# Fitting a nanobody to an AsnC-family regulator

How can one binder satisfy a greasy helix, a positively charged loop and a strand where acidic and basic side chains sit close together? This site on an AsnC-family transcriptional regulator from Actinomycetes demands all three, and any polar group buried along the way needs a partner to replace water. Every structure and outcome here comes from computer prediction, not measurement.

Target sequence: MAEALGIAPSTCLERVRALRQRGILTGFHADVDLAAIGRGLQAMIAVRVRPPTRSVIEAFRDFVERMPEVVSVFVLTGPDDFLIHVAVRDTDHLHAVVLDKLTKRPELADVRTSIVFDHRRKRVVRPS

Starting nanobody: QVQLVESGGGSVQAGGSLRLSCAASGSTSGIYGMGWYRQAPGKQRELVAAITSSGKTDYADFVKGRFTISRDNAKNTVYLQMNSLKPEDTAVYYCKAVTFTGGIEEQYRMYWGQGTQVTVSS

Structure prediction before any mutation:
Amino acid sequence: MAEALGIAPSTCLERVRALRQRGILTGFHADVDLAAIGRGLQAMIAVRVRPPTRSVIEAFRDFVERMPEVVSVFVLTGPDDFLIHVAVRDTDHLHAVVLDKLTKRPELADVRTSIVFDHRRKRVVRPS
Amino acid sequence: QVQLVESGGGSVQAGGSLRLSCAASGSTSGIYGMGWYRQAPGKQRELVAAITSSGKTDYADFVKGRFTISRDNAKNTVYLQMNSLKPEDTAVYYCKAVTFTGGIEEQYRMYWGQGTQVTVSS
Repeated sequence: MAEALGIAPSTCLERVRALRQRGILTGFHADVDLAAIGRGLQAMIAVRVRPPTRSVIEAFRDFVERMPEVVSVFVLTGPDDFLIHVAVRDTDHLHAVVLDKLTKRPELADVRTSIVFDHRRKRVVRPS
Repeated sequence: QVQLVESGGGSVQAGGSLRLSCAASGSTSGIYGMGWYRQAPGKQRELVAAITSSGKTDYADFVKGRFTISRDNAKNTVYLQMNSLKPEDTAVYYCKAVTFTGGIEEQYRMYWGQGTQVTVSS
């Protein structure tokens, strides 16, 4: 990055640190070929918890974030409390994740899964 | 709809045994698995043991071989044999069923019984 911009490496690092301290630059991410790491099947898992209290929501969110299969987590308003994007090997692996990790939790009331046929993410975000 | 009725709870001295039963009724053909959970006062409900329709079992670490889950498919009933009971096993024990519906969108629903009290005296 620094060489592409004609800036000394230490100055580039200082500018990146400033953006992070201001909360504008929140992190760094790589794009991963999920099929290449043996996780070529993506699914969305919709979850409803009971009771939908702040403590239950926060505890379930923290649990899901630690699951290795999870790519991202959305906490929702409406009939579902969570939408969880996962990457797994195949449908048997998806079924095992739901049964072995999710449905065993006492706060879960409903789980629905949908296979992702196409996922596109816009990689350039511009200020408004 | 699935309805679950627990029985077999009660009071017992430490070291004793109890056998819990959970009978399922209603739309039972969709039941994929059943299990036992417990909740002590002031604590969160926790898994004790689970069994699938194919007979695969799973036990919480605190069970340490003291409890055995089993099922009678003809009666749609699961059992929890509880041996070597300790005062810390005192809780309300709940039966849970998980139903599965296949199709374009897979659906899992969870049903609970009313609970049965287990009290273990030191």

Numbering is sequential along each chain rather than by an antibody scheme. Residues belong to the nanobody unless marked as the target's. Each mutant is built on and compared with the working design, the best so far, which is initially the starting nanobody.

## E105H/Y108G

Problem: What happens when CDR3 trades an acid for histidine and a tyrosine for glycine?

Solution: E105H/Y108G is predicted to weaken binding sharply. Y108 hydrogen-bonds to target H95 and lies against target H95, V98, L99, T103 and V111; glycine keeps only the backbone bond to target V111. H105 also forfeits the salt bridge to target R112. The emptied hydrophobic patch probably matters, though neither substitution is isolated.

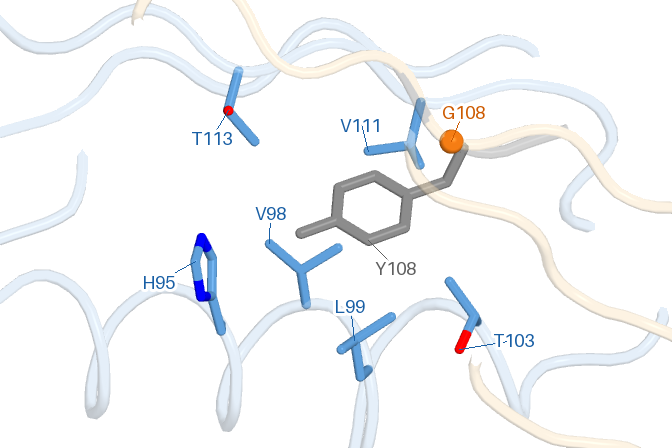
Y108G near target H95, V98, L99 and V111, with the old side chain gray, the new orange and target residues blue. Dashes in these pictures mark polar contacts in a single prediction; the text counts only contacts that most of the models share.

## K96D/Y108D

Problem: How do two aspartates in CDR3 fare?

Solution: K96D/Y108D underperforms badly in silico, and no reliable binding arrangement emerges. K96 normally donates hydrogen bonds to the backbone of target T103 and R105, which aspartate cannot do. D108 would also put a charge against a largely nonpolar patch. Either could explain the loss.

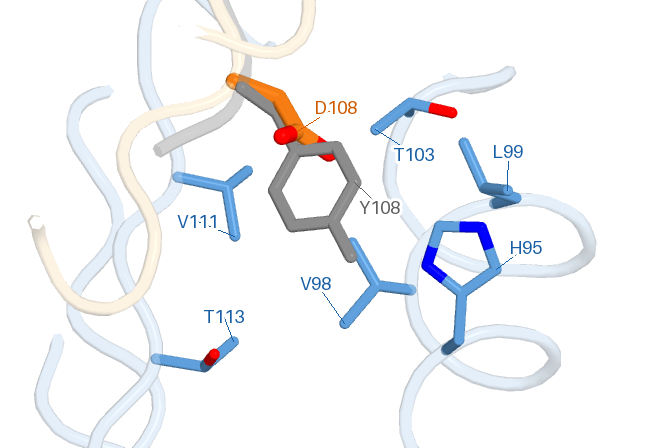
Y108D, overlaid on the earlier pose, near target H95, V98, L99 and V111.

## D58W/V98H

Problem: What follows from larger, ring-bearing residues in CDR2 and CDR3?

Solution: D58W/V98H is predicted to weaken binding greatly, and its placement is uncertain. Tryptophan cannot reproduce the salt bridge from D58 to target K104. Histidine is bulkier and more polar than V98, which rests against target T103, so crowding may contribute.

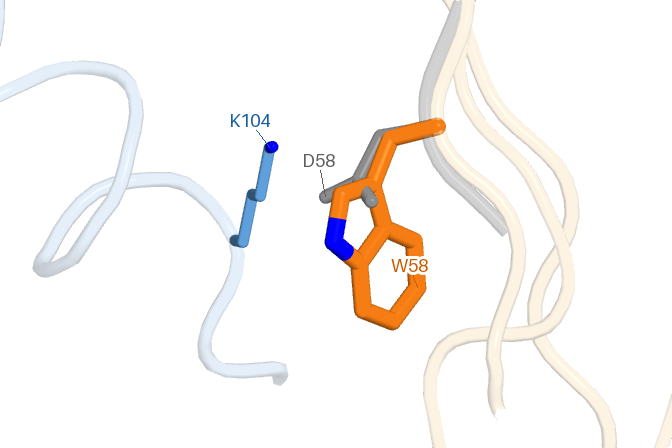
D58W, overlaid on the earlier pose, beside target K104.

## D58Y/Q107Y

Problem: How does a new tyrosine in each of CDR2 and CDR3 affect the design?

Solution: D58Y/Q107Y underperforms by a wide margin in silico. Y107 keeps glutamine's contact with target R112 and adds a hydrogen bond to target D110, but Y58 only grazes target K104, and E105 stops packing against target R112. Losing the D58 salt bridge is a plausible cause, shared with the previous mutant.

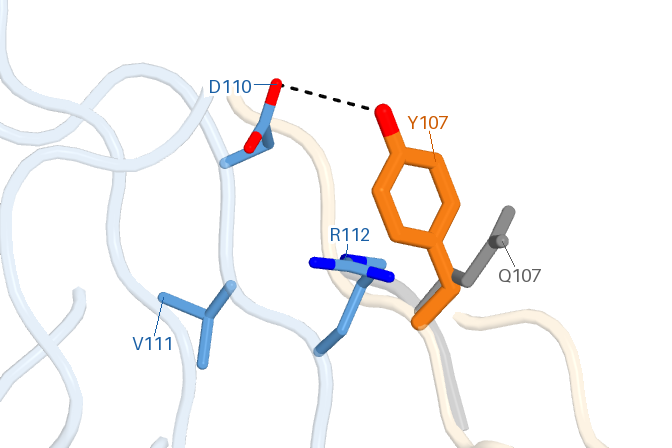
Q107Y beside target D110, V111 and R112.

## Q107L/Y108W

Problem: What if two CDR3 neighbours become more hydrophobic?

Solution: Q107L/Y108W leaves predicted binding about the same, and is not kept. Leucine, like glutamine, leans on target R112. Tryptophan covers most of tyrosine's patch but loses its contact with target T103 and its hydrogen bond to target H95. E106 now bonds to that histidine, perhaps compensating.

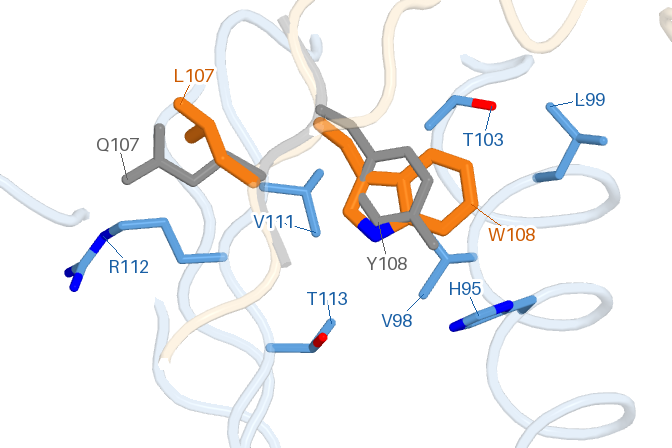
Q107L/Y108W near target H95, V98, L99, V111 and R112.

## K96L/Y108F

Problem: What is the effect of removing an amine and a hydroxyl from CDR3?

Solution: A steep fall in binding is predicted for K96L/Y108F, which has no dependable pose. Leucine cannot bond to the target loop's backbone, nor phenylalanine to target H95. Since the previous mutant tolerates losing tyrosine's hydroxyl, K96L is the likelier cause.

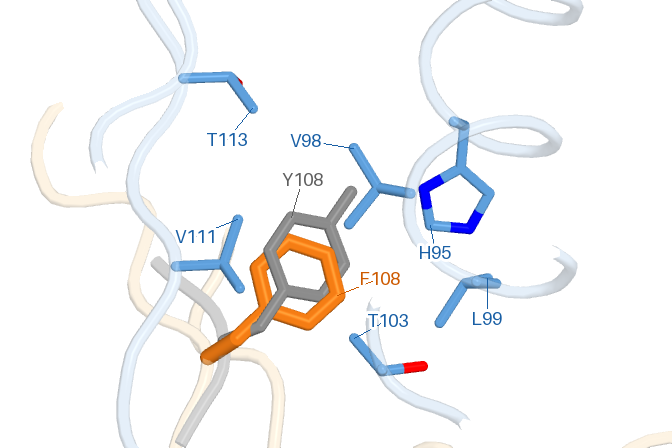
Y108F, overlaid on the earlier pose, near target H95, V98, L99 and V111.

## E106W/Q107I

Problem: How do hydrophobic replacements for these two polar CDR3 residues fare?

Solution: E106W/Q107I performs on a par with the working design in silico, and is not kept. W106 retains the backbone bond to target T113 and reaches target T91, L94 and H95. I107, however, largely loses glutamine's contact with target R112. Gain and loss may cancel.

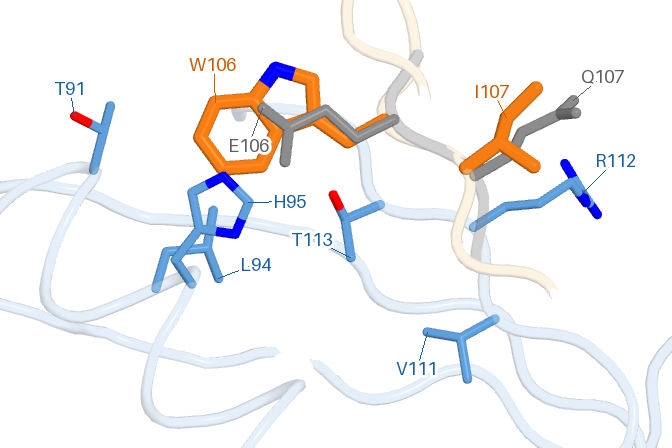
E106W/Q107I near target T91, L94, H95, R112 and T113.

## E106Q/Y108W

Problem: What happens when CDR3 has an acid neutralized and a ring enlarged?

Solution: E106Q/Y108W is predicted to strengthen binding and becomes the working design. Both positions keep their backbone bonds to the target strand and add hydrogen bonds to target T113. W108 lies against target H95, V98 and V111, while Q107 gains a bond to the backbone of target V111. Closer strand pairing may explain the gain, but tryptophan brought none alongside Q107L, so credit goes to the pair.

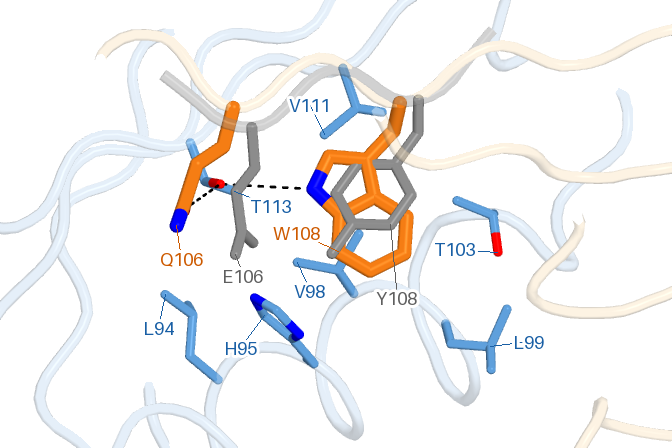
E106Q/Y108W near target H95, V98, V111 and T113.

## T52D/Q107R

Problem: What comes of adding a negative charge to CDR2 and a positive one to CDR3?

Solution: T52D/Q107R outperforms the working design in silico and replaces it. R107 keeps glutamine's contact with target R112, despite their like charges, and takes over from R109 in a salt bridge with target D110. D52 gives up threonine's contact with target L99 and sits near the similarly charged target D100. These mixed changes do not clearly explain the gain.

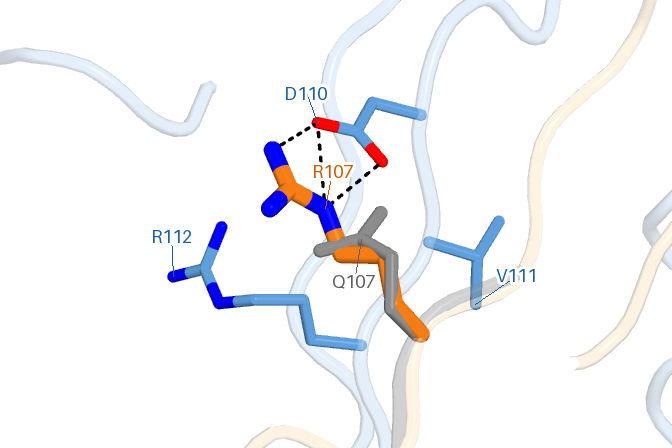
Q107R beside target D110, V111 and R112.

## R107Y/W108Y

Problem: How do adjacent tyrosines in CDR3 compare with arginine and tryptophan?

Solution: R107Y/W108Y is predicted to weaken binding. Y107 swaps the salt bridge to target D110 for a hydrogen bond, although R109 resumes that bridge. Y108 bonds to target H95 but no longer packs against it. Both exchanges look modest, so the cause is unclear.

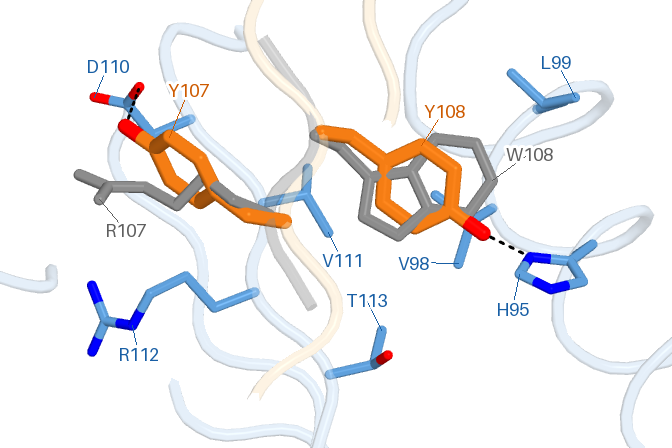
R107Y/W108Y near target H95, V98, L99, D110 and R112.

## K96L/E105Q

Problem: What if CDR3 loses one charge of each sign?

Solution: K96L/E105Q underperforms severely in silico. L96 merely brushes target T103, losing both of lysine's backbone bonds. Framework Y37 also loses its bond to the backbone of target K104, and K56 its salt bridge to target D100. Q105 gains contacts with target R112 and S114, where E105 now has no lasting partner. All three mutants lacking K96 fare badly, suggesting that it anchors the target loop.

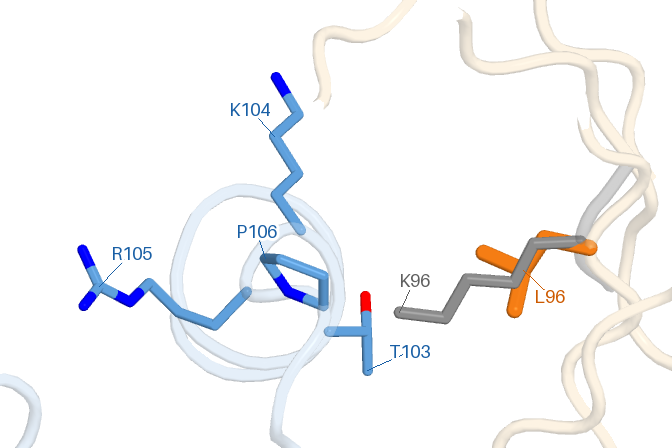
K96L beside target T103, K104, R105 and P106.

## F100H/W108Y

Problem: How do two smaller, more polar rings in CDR3 perform?

Solution: Weaker binding is predicted for F100H/W108Y. H100 touches target H95 as phenylalanine did, while Y108 trades packing on that histidine for a hydrogen bond. Binder V98 also loses contact with target L99. Poorer nonpolar coverage of the helix may be responsible.

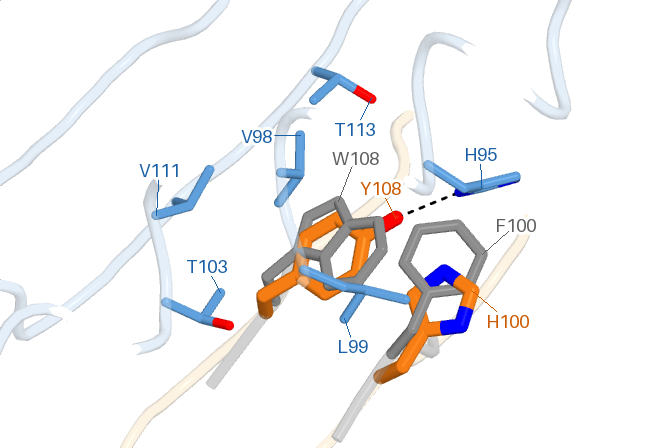
F100H/W108Y near target H95, V98, L99 and V111.

## G33F/K56Y

Problem: What do aromatic side chains at these CDR1 and CDR2 positions do?

Solution: G33F/K56Y underperforms in silico. Where glycine hardly reached target L99, phenylalanine meets target L99, T103 and K104. Yet Y56 loses the salt bridge to target D100, D58 stops packing against target K104, and binder V98 leaves target L99. The new ring may displace its neighbours, or the lost charge pair may dominate.

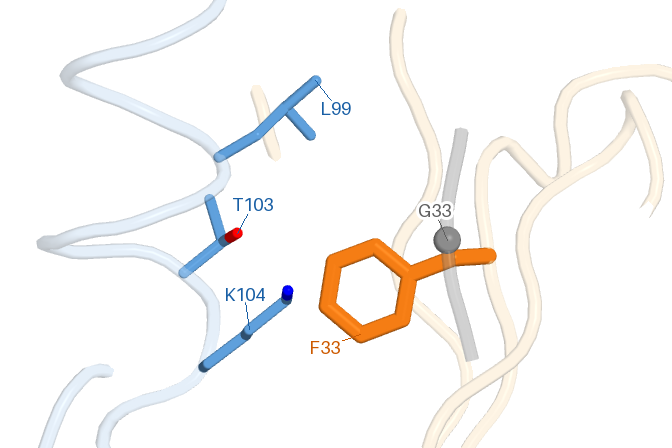
G33F beside target L99, T103 and K104.

## Y32N/R107Y

Problem: What if CDR1 loses a tyrosine while CDR3 gains one?

Solution: Y32N/R107Y makes little difference to predicted binding, and is not kept. N32 preserves tyrosine's contact with target L99 and adds a hydrogen bond to target H95, while W108 also reaches target L99. Y107 keeps contact with target R112 but loses target D110. That salt bridge is either dispensable or offset by the helix gains.

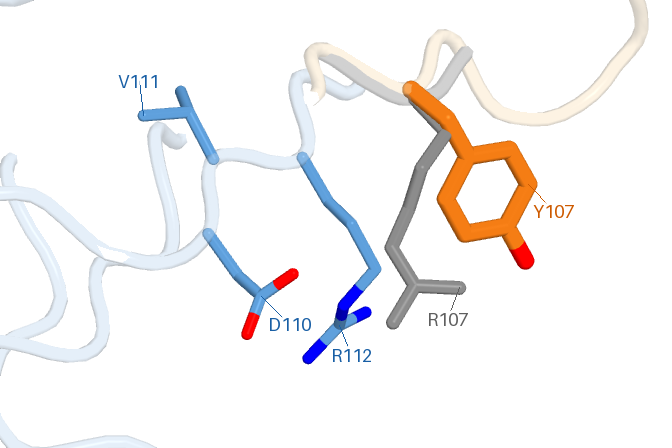
R107Y beside target D110, V111 and R112.

## Q106D/W108Y

Problem: How does CDR3 respond to a short acid and a smaller ring?

Solution: Q106D/W108Y roughly matches the working design in silico, and is not kept. D106 loses glutamine's packing on target T113 but keeps the backbone bond. Y108 both bonds to and packs against target H95, also covering target V98, L99, T103 and V111, and E105 regains its salt bridge to target R112. Tyrosine therefore seems workable, depending on its neighbours.

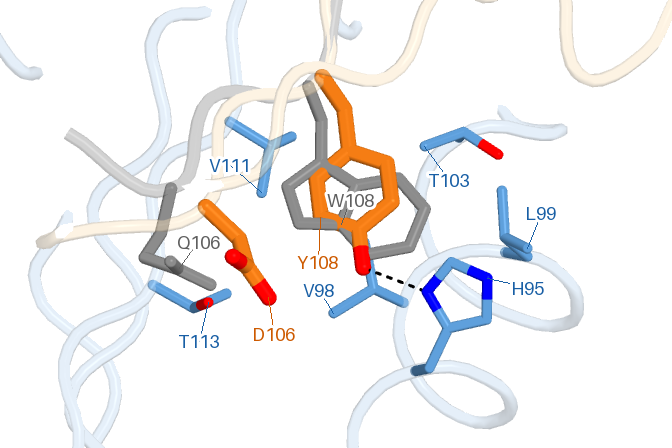
Q106D/W108Y near target H95, V98, L99, V111 and T113.

## E105W/M110Y

Problem: What happens when two flexible CDR3 side chains become aromatic?

Solution: E105W/M110Y is predicted to weaken binding drastically. Neither residue at 105 holds a lasting contact. Y110 keeps methionine's contacts with target T103, L108, A109 and D110, adding target V111 and a hydrogen bond to target T103, while binder V98 leaves target L99. The contacts do not explain so large a loss, though a rigid ring may fit less comfortably than methionine.

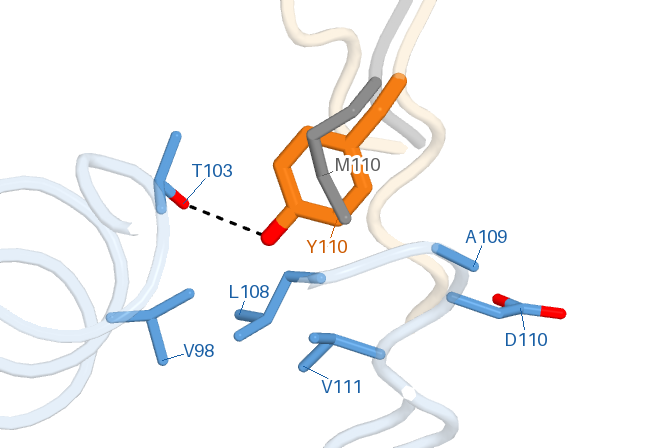
M110Y among target T103, L108, A109, D110 and V111.

## G30S/Y32A

Problem: What follows when CDR1 gains a serine and exchanges tyrosine for alanine?

Solution: G30S/Y32A outperforms the working design in silico and takes its place. Position 30 stays clear of the target. A32 still touches target L99, and W108 now does too, as it did in the mutant containing Y32N. Removing the ring may let CDR3 settle against the helix, but that earlier mutant brought no net gain, and serine could contribute by shaping CDR1.

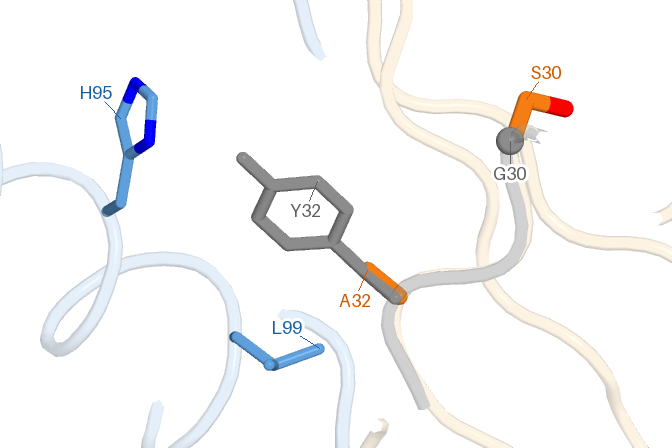
G30S/Y32A with target H95 and L99.

## G33A/I104G

Problem: What if CDR1 loses a glycine while CDR3 gains one?

Solution: With G33A/I104G, predicted binding is essentially unchanged, and the mutant is not kept. Alanine's methyl group turns glycine's glancing contact with target L99 into a fuller one. Binder position 104 has no consistent target contact before or after. Any gain may be tiny, or offset by a more flexible CDR3.

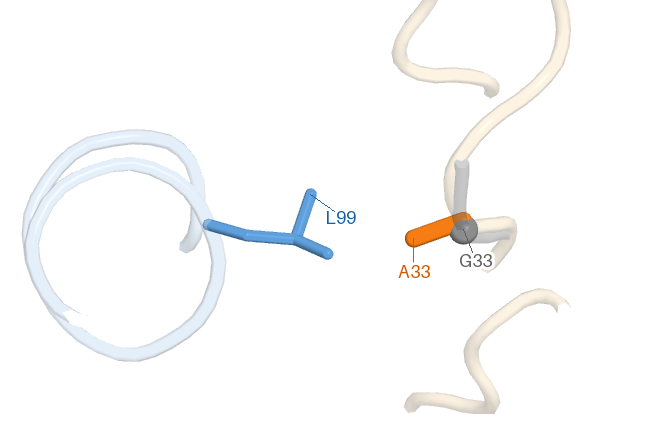
G33A beside target L99.

## What this target wants from a binder

The best design carries G30S/Y32A/T52D/E106Q/Q107R/Y108W. It is predicted to bind far more strongly than the starting nanobody, with a confidently modelled interface.

Final sequence: QVQLVESGGGSVQAGGSLRLSCAASGSTSSIAGMGWYRQAPGKQRELVAAIDSSGKTDYADFVKGRFTISRDNAKNTVYLQMNSLKPEDTAVYYCKAVTFTGGIEQRWRMYWGQGTQVTVSS

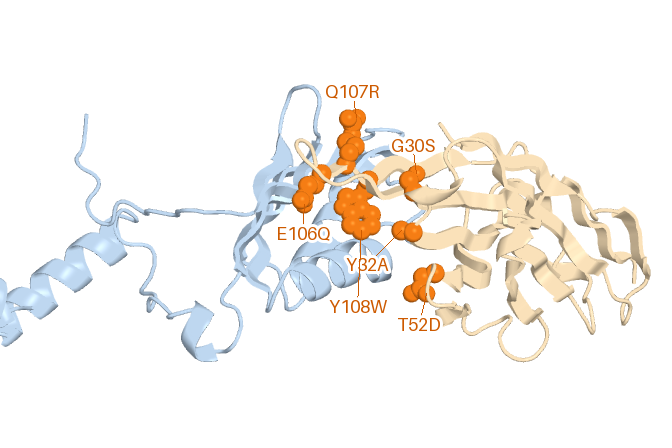
The whole final complex, with the target pale blue, the binder pale orange and side chains that differ from the start as orange spheres.

At the target loop, the predictions favor keeping K96 as a hydrogen-bond donor to the backbone and D58 as an acidic partner for target K104. Framework Y37, R45, L47 and W112 cradle target K104 and P106, though they are never varied.

At the helix, they favor a large aromatic at 108, tryptophan or, in some settings, tyrosine, with nonpolar V98 and F100 nearby. A small residue at 32 is enough to reach target L99, and K56 supplies a countercharge for target D100.

Along the strand, the backbones of 106 and 108 pair with target T113 and V111. Positions 106 and 107 accept varied side chains, with glutamine and arginine in the best design, and flexible methionine is favored at 110.

The predictions argue against replacing K96 or D58, putting glycine or an acid at 108, and adding aromatic bulk at 33 or 110 simply to gain contacts. Because every mutant changes two positions, each single-residue preference remains an inference.